The target is a four helix bundle protein from a Saprospiraceae bacterium.

Target sequence: MIEKMHFGYERLFVWKEAKSLTVAIYELTRSFPEDEKFGLSSQLRRSIASVTYNLAEGSTRVTKREQARFVEIAFGSLIESASQLDVAKDLFYLDIESHKSLKMKYVKLSHQIIRYRKGILQREDIT

Starting nanobody, numbered sequentially along its chain: QVQLQESGGGLVQAGGSLRLSCAASGITFRFALLAWYRQTPGKQRERIAIIGSGGQTKYVDSVKGRFTISRDDAKNTMYLQMNSLIPEDTAVYYCNLRAILDGRGYNFWGRGTQVTVSS

Backbone model:
Amino acid sequence: MIEKMHFGYERLFVWKEAKSLTVAIYELTRSFPEDEKFGLSSQLRRSIASVTYNLAEGSTRVTKREQARFVEIAFGSLIESASQLDVAKDLFYLDIESHKSLKMKYVKLSHQIIRYRKGILQREDIT
Amino acid sequence: QVQLQESGGGLVQAGGSLRLSCAASGITFRFALLAWYRQTPGKQRERIAIIGSGGQTKYVDSVKGRFTISRDDAKNTMYLQMNSLIPEDTAVYYCNLRAILDGRGYNFWGRGTQVTVSS
Repeated sequence: MIEKMHFGYERLFVWKEAKSLTVAIYELTRSFPEDEKFGLSSQLRRSIASVTYNLAEGSTRVTKREQARFVEIAFGSLIESASQLDVAKDLFYLDIESHKSLKMKYVKLSHQIIRYRKGILQREDIT
Repeated sequence: QVQLQESGGGLVQAGGSLRLSCAASGITFRFALLAWYRQTPGKQRERIAIIGSGGQTKYVDSVKGRFTISRDDAKNTMYLQMNSLIPEDTAVYYCNLRAILDGRGYNFWGRGTQVTVSS
């Protein structure tokens, strides 16, 4: 088999936005203190990556219920990650203006995930 | 090329004062976190004061009320005013700058300046 593989999530706008934010958090946390390597740095990377991975996995599910369930998990991970970013700001790991910029991206993505879930649940099955 | 240069260290009697300076080149202070760290032999480097772009500050308890961090972004320089010095303040003091450049976080360090407080 020599054809290029294309997965459905690759065209999913909410997944693309989550991936972009995941990369941004990986780049941000490079400057965090070394003693956070297995602490807040790892936690932030894991929580934001979980958004991306759950959106991708949900896109492969057959039923609307299963798709929505994975989207809900992704949303919860986004909120967890936002809370961890707030802690990073309060610990002075990133400047307040940098936090505002990233936090706005988190808020925007949260609204996009909510709309995406609604779209899944309103979708009619067409035979 | 980003470089940080500390100055103002030296020997001082207990109860005295020193003012440390850190000049930056190759970068302007824009949304940067600026900090002073110190290190004594055999111990890990400790952040003792930090100042954000909005002027918000935080100090460790051991220096609160005695040390004041400030920044002059027009001069690309950060300061640490150290009053009521005690022998336990003896350490190498490091300037630190954290910034996001083109979406990537950077953590820059100066070479350090020795502060020695004698009884």

Every structure and effect described here comes from a computed prediction of the interface, and none is measured.

The first step is Y106K, in the binder's CDR3, where the tyrosine only grazes target S31. The edit is computed to be strongly unfavorable, so the starting design remains the parent. The variant has no reliably modelled position on the target. So slight a contact does not explain the loss, though the ring may help support the loop.

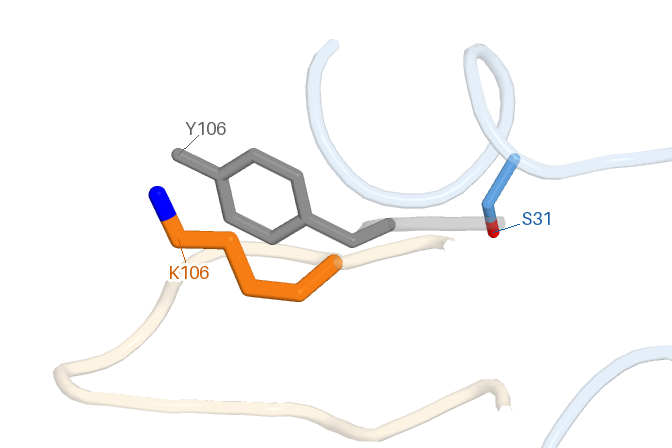
Y106K beside target S31, with the old side chain gray, the new one orange and target residues blue. Each close-up shows one of several predicted models, with close polar atoms joined by dashes; the text follows the consensus of the predictions, so the two can differ.

G103F puts an aromatic ring on a CDR3 glycine that lightly brushes target A24 and E27. The variant is a far poorer predicted binder, and its placement is uncertain. There may be no room for the ring, or the loop may need a backbone shape that glycine adopts most easily.

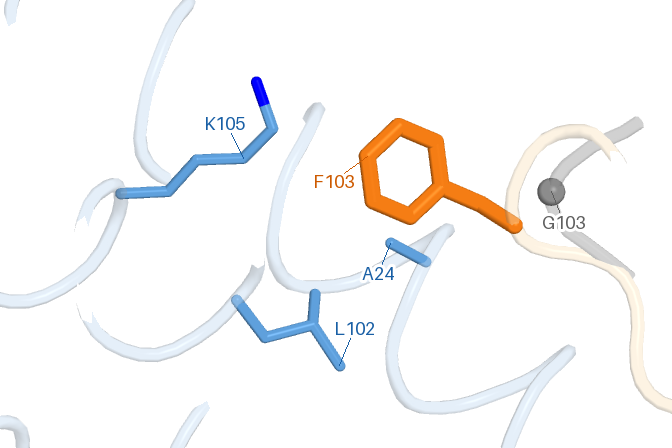
G103F with target A24, L102 and K105.

I100S replaces a CDR3 isoleucine that rests against target L28. This is predicted to weaken binding greatly, and no dependable arrangement of the complex emerges. A small polar serine is probably a poor substitute for a branched hydrocarbon next to leucine.

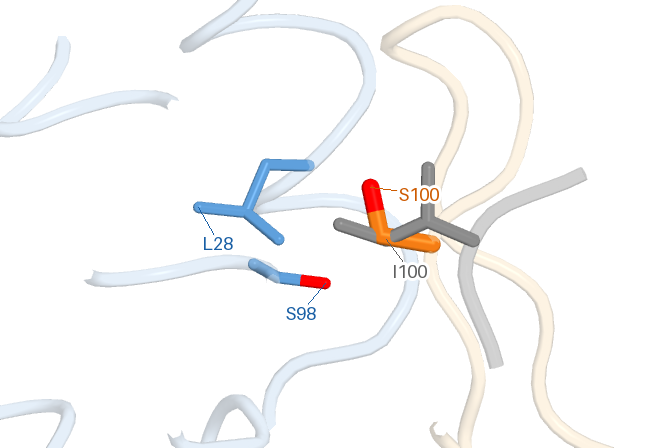
I100S with target L28 and S98.

The next step is S53K+R104E. In the parent, S53 of CDR2 hydrogen bonds to target D95 through both backbone and side chain, while R104 of CDR3 forms a salt bridge with target E27 and lies against the like-charged target R30. The pair is predicted to be very harmful and leaves the binding geometry unresolved. Lost serine bonds or repulsion between the new glutamate and E27 could be responsible, but the effects cannot be separated.

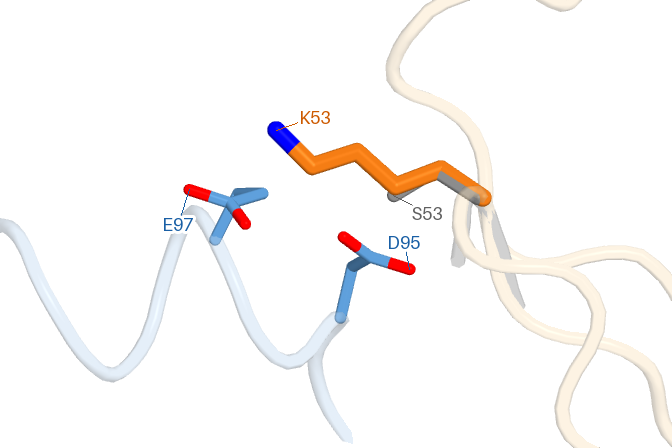
S53K near target D95 and E97, with the variant laid onto the parent's pose.

N107V changes a CDR3 asparagine that touches target S31 and hydrogen bonds to its backbone. The edit is computed to be favorable, and the variant becomes the parent. Valine keeps the contact with S31 without the hydrogen bond. That bond may have been worth little, since an amide must shed water to make it, whereas valine is cheap to bury.

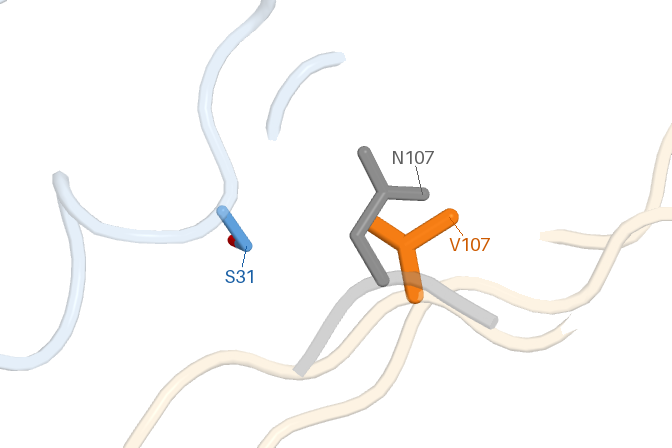
N107V beside target S31.

I50V shortens a CDR2 side chain that lies against target F92. It is predicted to strengthen binding and is carried forward with N107V. Valine still meets F92, and binder R47, in the framework, gains hydrogen bonds to the backbone of target L91 and F92. Trimming the side chain plausibly lets this part of the target settle within the arginine's reach.

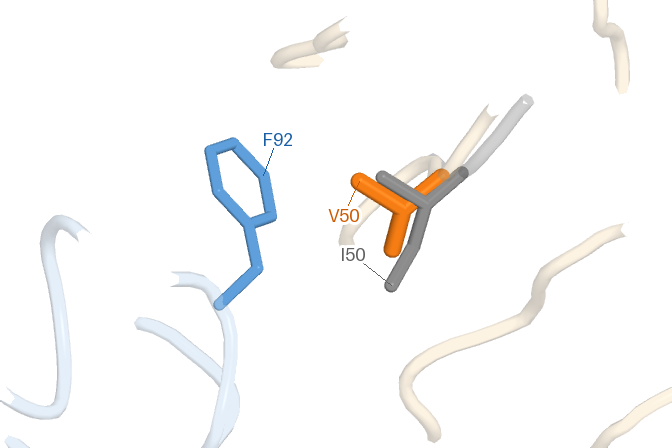
I50V beside target F92.

L33S+Q56I alters both CDR1 and CDR2. Binder L33 nestles against target F92, Y93, L94 and D95, and binder Q56 touches target F92 and I96. The result is a much poorer predicted binder that cannot be placed with confidence. Removing leucine's broad nonpolar contact with the target loop is a likely cause, although Q56I may contribute.

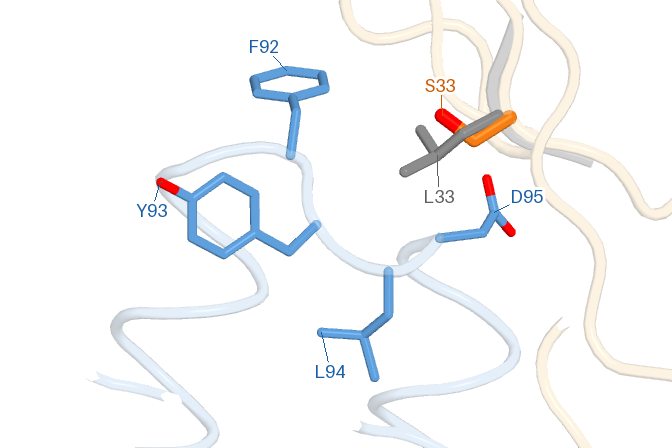
L33S with target F92, Y93, L94 and D95, the variant laid onto the parent's pose.

In G54K+I100V, the CDR2 glycine scarcely reaches target I96, and the CDR3 isoleucine leans on target L28. Together the edits are predicted to be helpful, and both join the parent. Binder K54 lies along target I96 and E97 and forms a salt bridge with E97, while V100 meets target S98 in place of L28. Elsewhere, binder R98 gains contact with target Y93 and binder Q56 loses I96. The new charge pair is an appealing explanation, and valine retains the nonpolar character that serine lacks at position 100, but neither edit is tested alone.

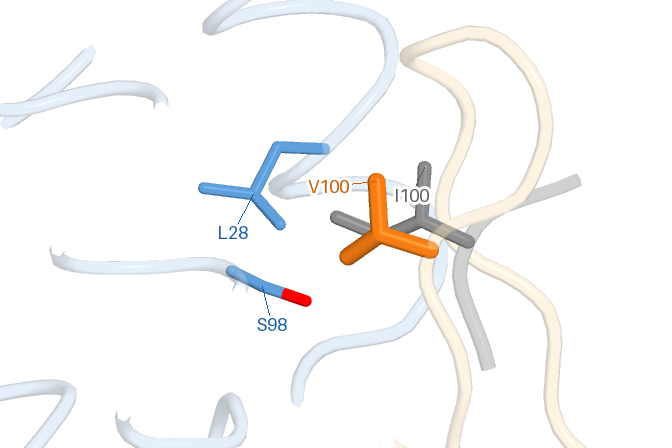
I100V with target L28 and S98.

L33Q+R98E replaces the leucine that covers target F92 through D95, along with a CDR3 arginine that touches target Y93 and hydrogen bonds to the backbone of target S31. This step is computed to be highly unfavorable, with no trustworthy model of the complex. Glutamine brings a polar group to a largely nonpolar patch, and glutamate cannot donate the arginine's hydrogen bond, so either edit could account for the loss.

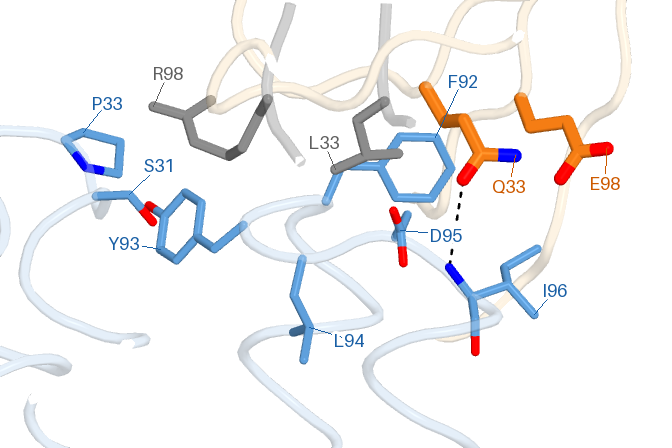
L33Q+R98E with target S31, P33 and F92 through I96.

S53F exchanges the serine that hydrogen bonds to target D95 for phenylalanine. Binding is predicted to weaken sharply. The nanobody shifts on the target, with F53 against target F92 and the bonds to D95 gone. Binder F31 moves from target E97 to D95, binder L33 gives up target F92 and Y93 and picks up P33, and binder Y37 reaches target E34. A ring unable to replace the serine's hydrogen bonding appears to pull the interface out of register.

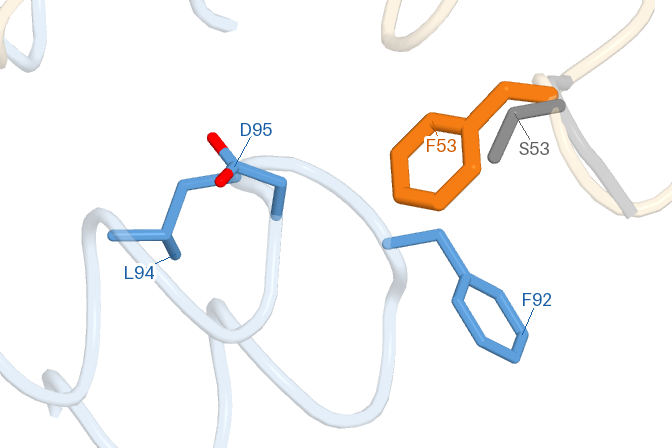
S53F with target F92, L94 and D95, the parent binder laid onto the new pose.

S53R places a positive charge on the same serine position, next to target D95. This variant is a far poorer predicted binder than the parent. Arginine touches target E97 but makes no salt bridge, and the hydrogen bonds to D95 disappear, as do the contacts of binder F31 with E97 and binder V107 with target S31. A complementary charge seems to count for little without the geometry to form bonds.

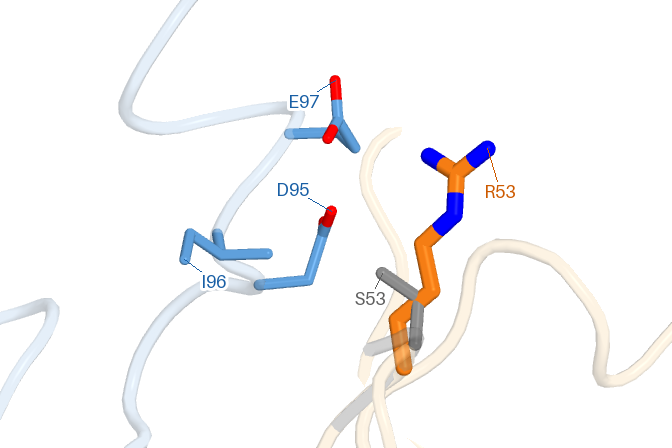
S53R with target D95, I96 and E97.

G103P+G105N replaces two CDR3 glycines. G103 skims target A24, E27 and L28, and G105 shares a backbone-to-backbone hydrogen bond with E27. The combination is predicted to be very harmful. Proline remains at the fringe, while N105 touches L28 and hydrogen bonds to its backbone and to target S31. Binder D102 also gains a salt bridge with target K105. However, E27 loses both the backbone bond and its salt bridge with binder R104, which suggests that the new bonds do not repay disturbing the loop's original fit.

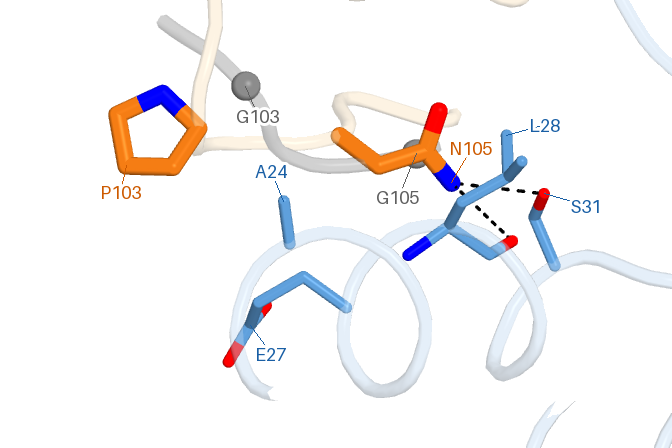
G103P+G105N with target A24, E27, L28 and S31.

S53K+G105I edits the serine bonded to target D95 and the glycine bonded to the backbone of target E27. The pair is computed to be strongly unfavorable, and no clear binding mode is found. Hydrogen bonds may be disrupted at both sites, and a branched isoleucine could crowd the close approach of the two backbones, but each edit's share is unknown.

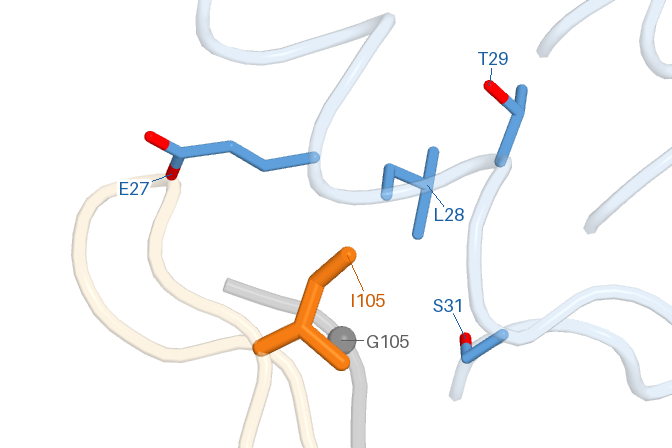
G105I with target E27, L28, T29 and S31.

S53E puts an acidic side chain where the serine bonds to target D95. The edit is predicted to be harmless but brings no clear gain, so the parent is kept. Glutamate lies against target D95 and I96, close to the like charge of D95, and hydrogen bonds to the backbone of I96 and E97. Binder R98 and R104 gain contacts with target P33 and R30, respectively. Meanwhile binder R47 loses its bond to target F92, and binder K54 and V107 lose their packing against target E97 and S31. The new hydrogen bonds probably offset these costs, which would explain why glutamate is tolerated where phenylalanine and arginine are not.

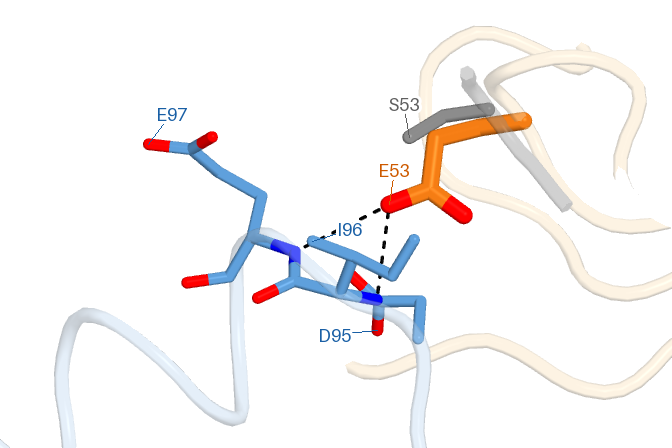
S53E with target D95, I96 and E97.

L33Y enlarges the leucine seated against target F92, Y93, L94 and D95. It is predicted to weaken binding severely, leaving the nanobody without a convincing position. Because this edit stands alone, it shows that position 33 is itself sensitive, probably because a long, rigid ring does not fit the space that leucine fills.

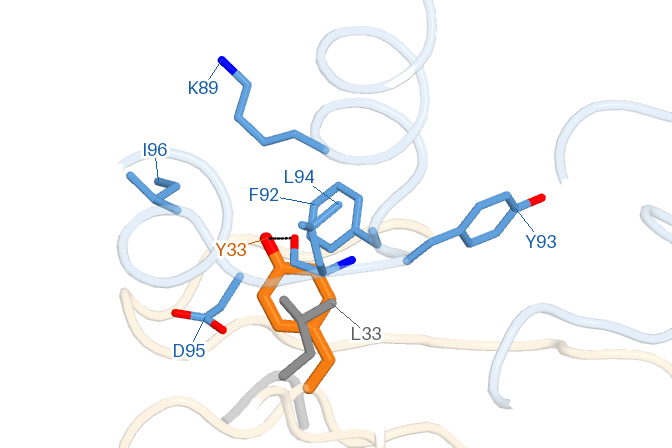
L33Y with target K89 and F92 through I96.

The best design overall carries I50V+G54K+I100V+N107V and is a far better predicted binder than the starting nanobody, with a confidently modelled interface.

Its sequence is: QVQLQESGGGLVQAGGSLRLSCAASGITFRFALLAWYRQTPGKQRERIAVIGSKGQTKYVDSVKGRFTISRDDAKNTMYLQMNSLIPEDTAVYYCNLRAVLDGRGYVFWGRGTQVTVSS

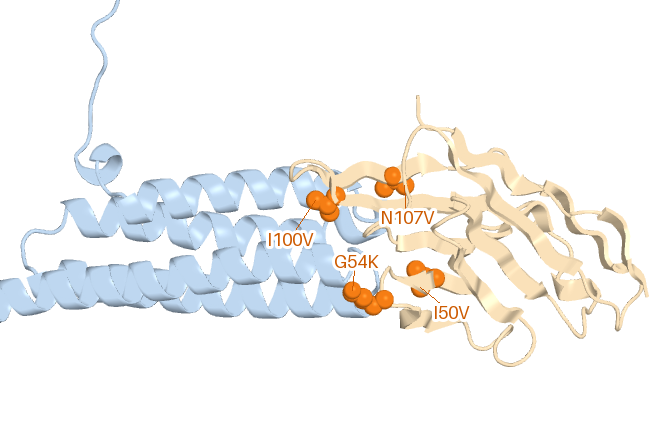
The whole final complex, with the target pale blue, the binder pale orange and the side chains that differ from the start as orange spheres.

The predictions favor a binder that holds two parts of this target, the stretch from L91 to S98 and the helix running through E27 and S31. On the first, they favor leucine at binder position 33 against target F92 through D95, and a compact valine at 50 beside F92, with binder R47 bonding to the nearby target backbone. Binder position 53 appears to need hydrogen bonds to the target's D95 to E97 segment, which serine or glutamate supplies. Lysine at 54, paired with target E97, is favored in combination with valine at 100.

Along the helix, the favored CDR3 keeps its glycines at 103 and 105, R104 paired with target E27, R98 bonded to the backbone of target S31, and valine at 107 against that same serine. The predictions argue against tyrosine at binder position 33, phenylalanine or arginine at 53, serine at 100, phenylalanine at 103 and lysine at 106, even though the original residues at 103 and 106 hardly touch the target. Polar residues at 33, lysine at 53, charge reversals at 98 or 104 and side chains at 105 also look best avoided, although that evidence comes only from combined edits.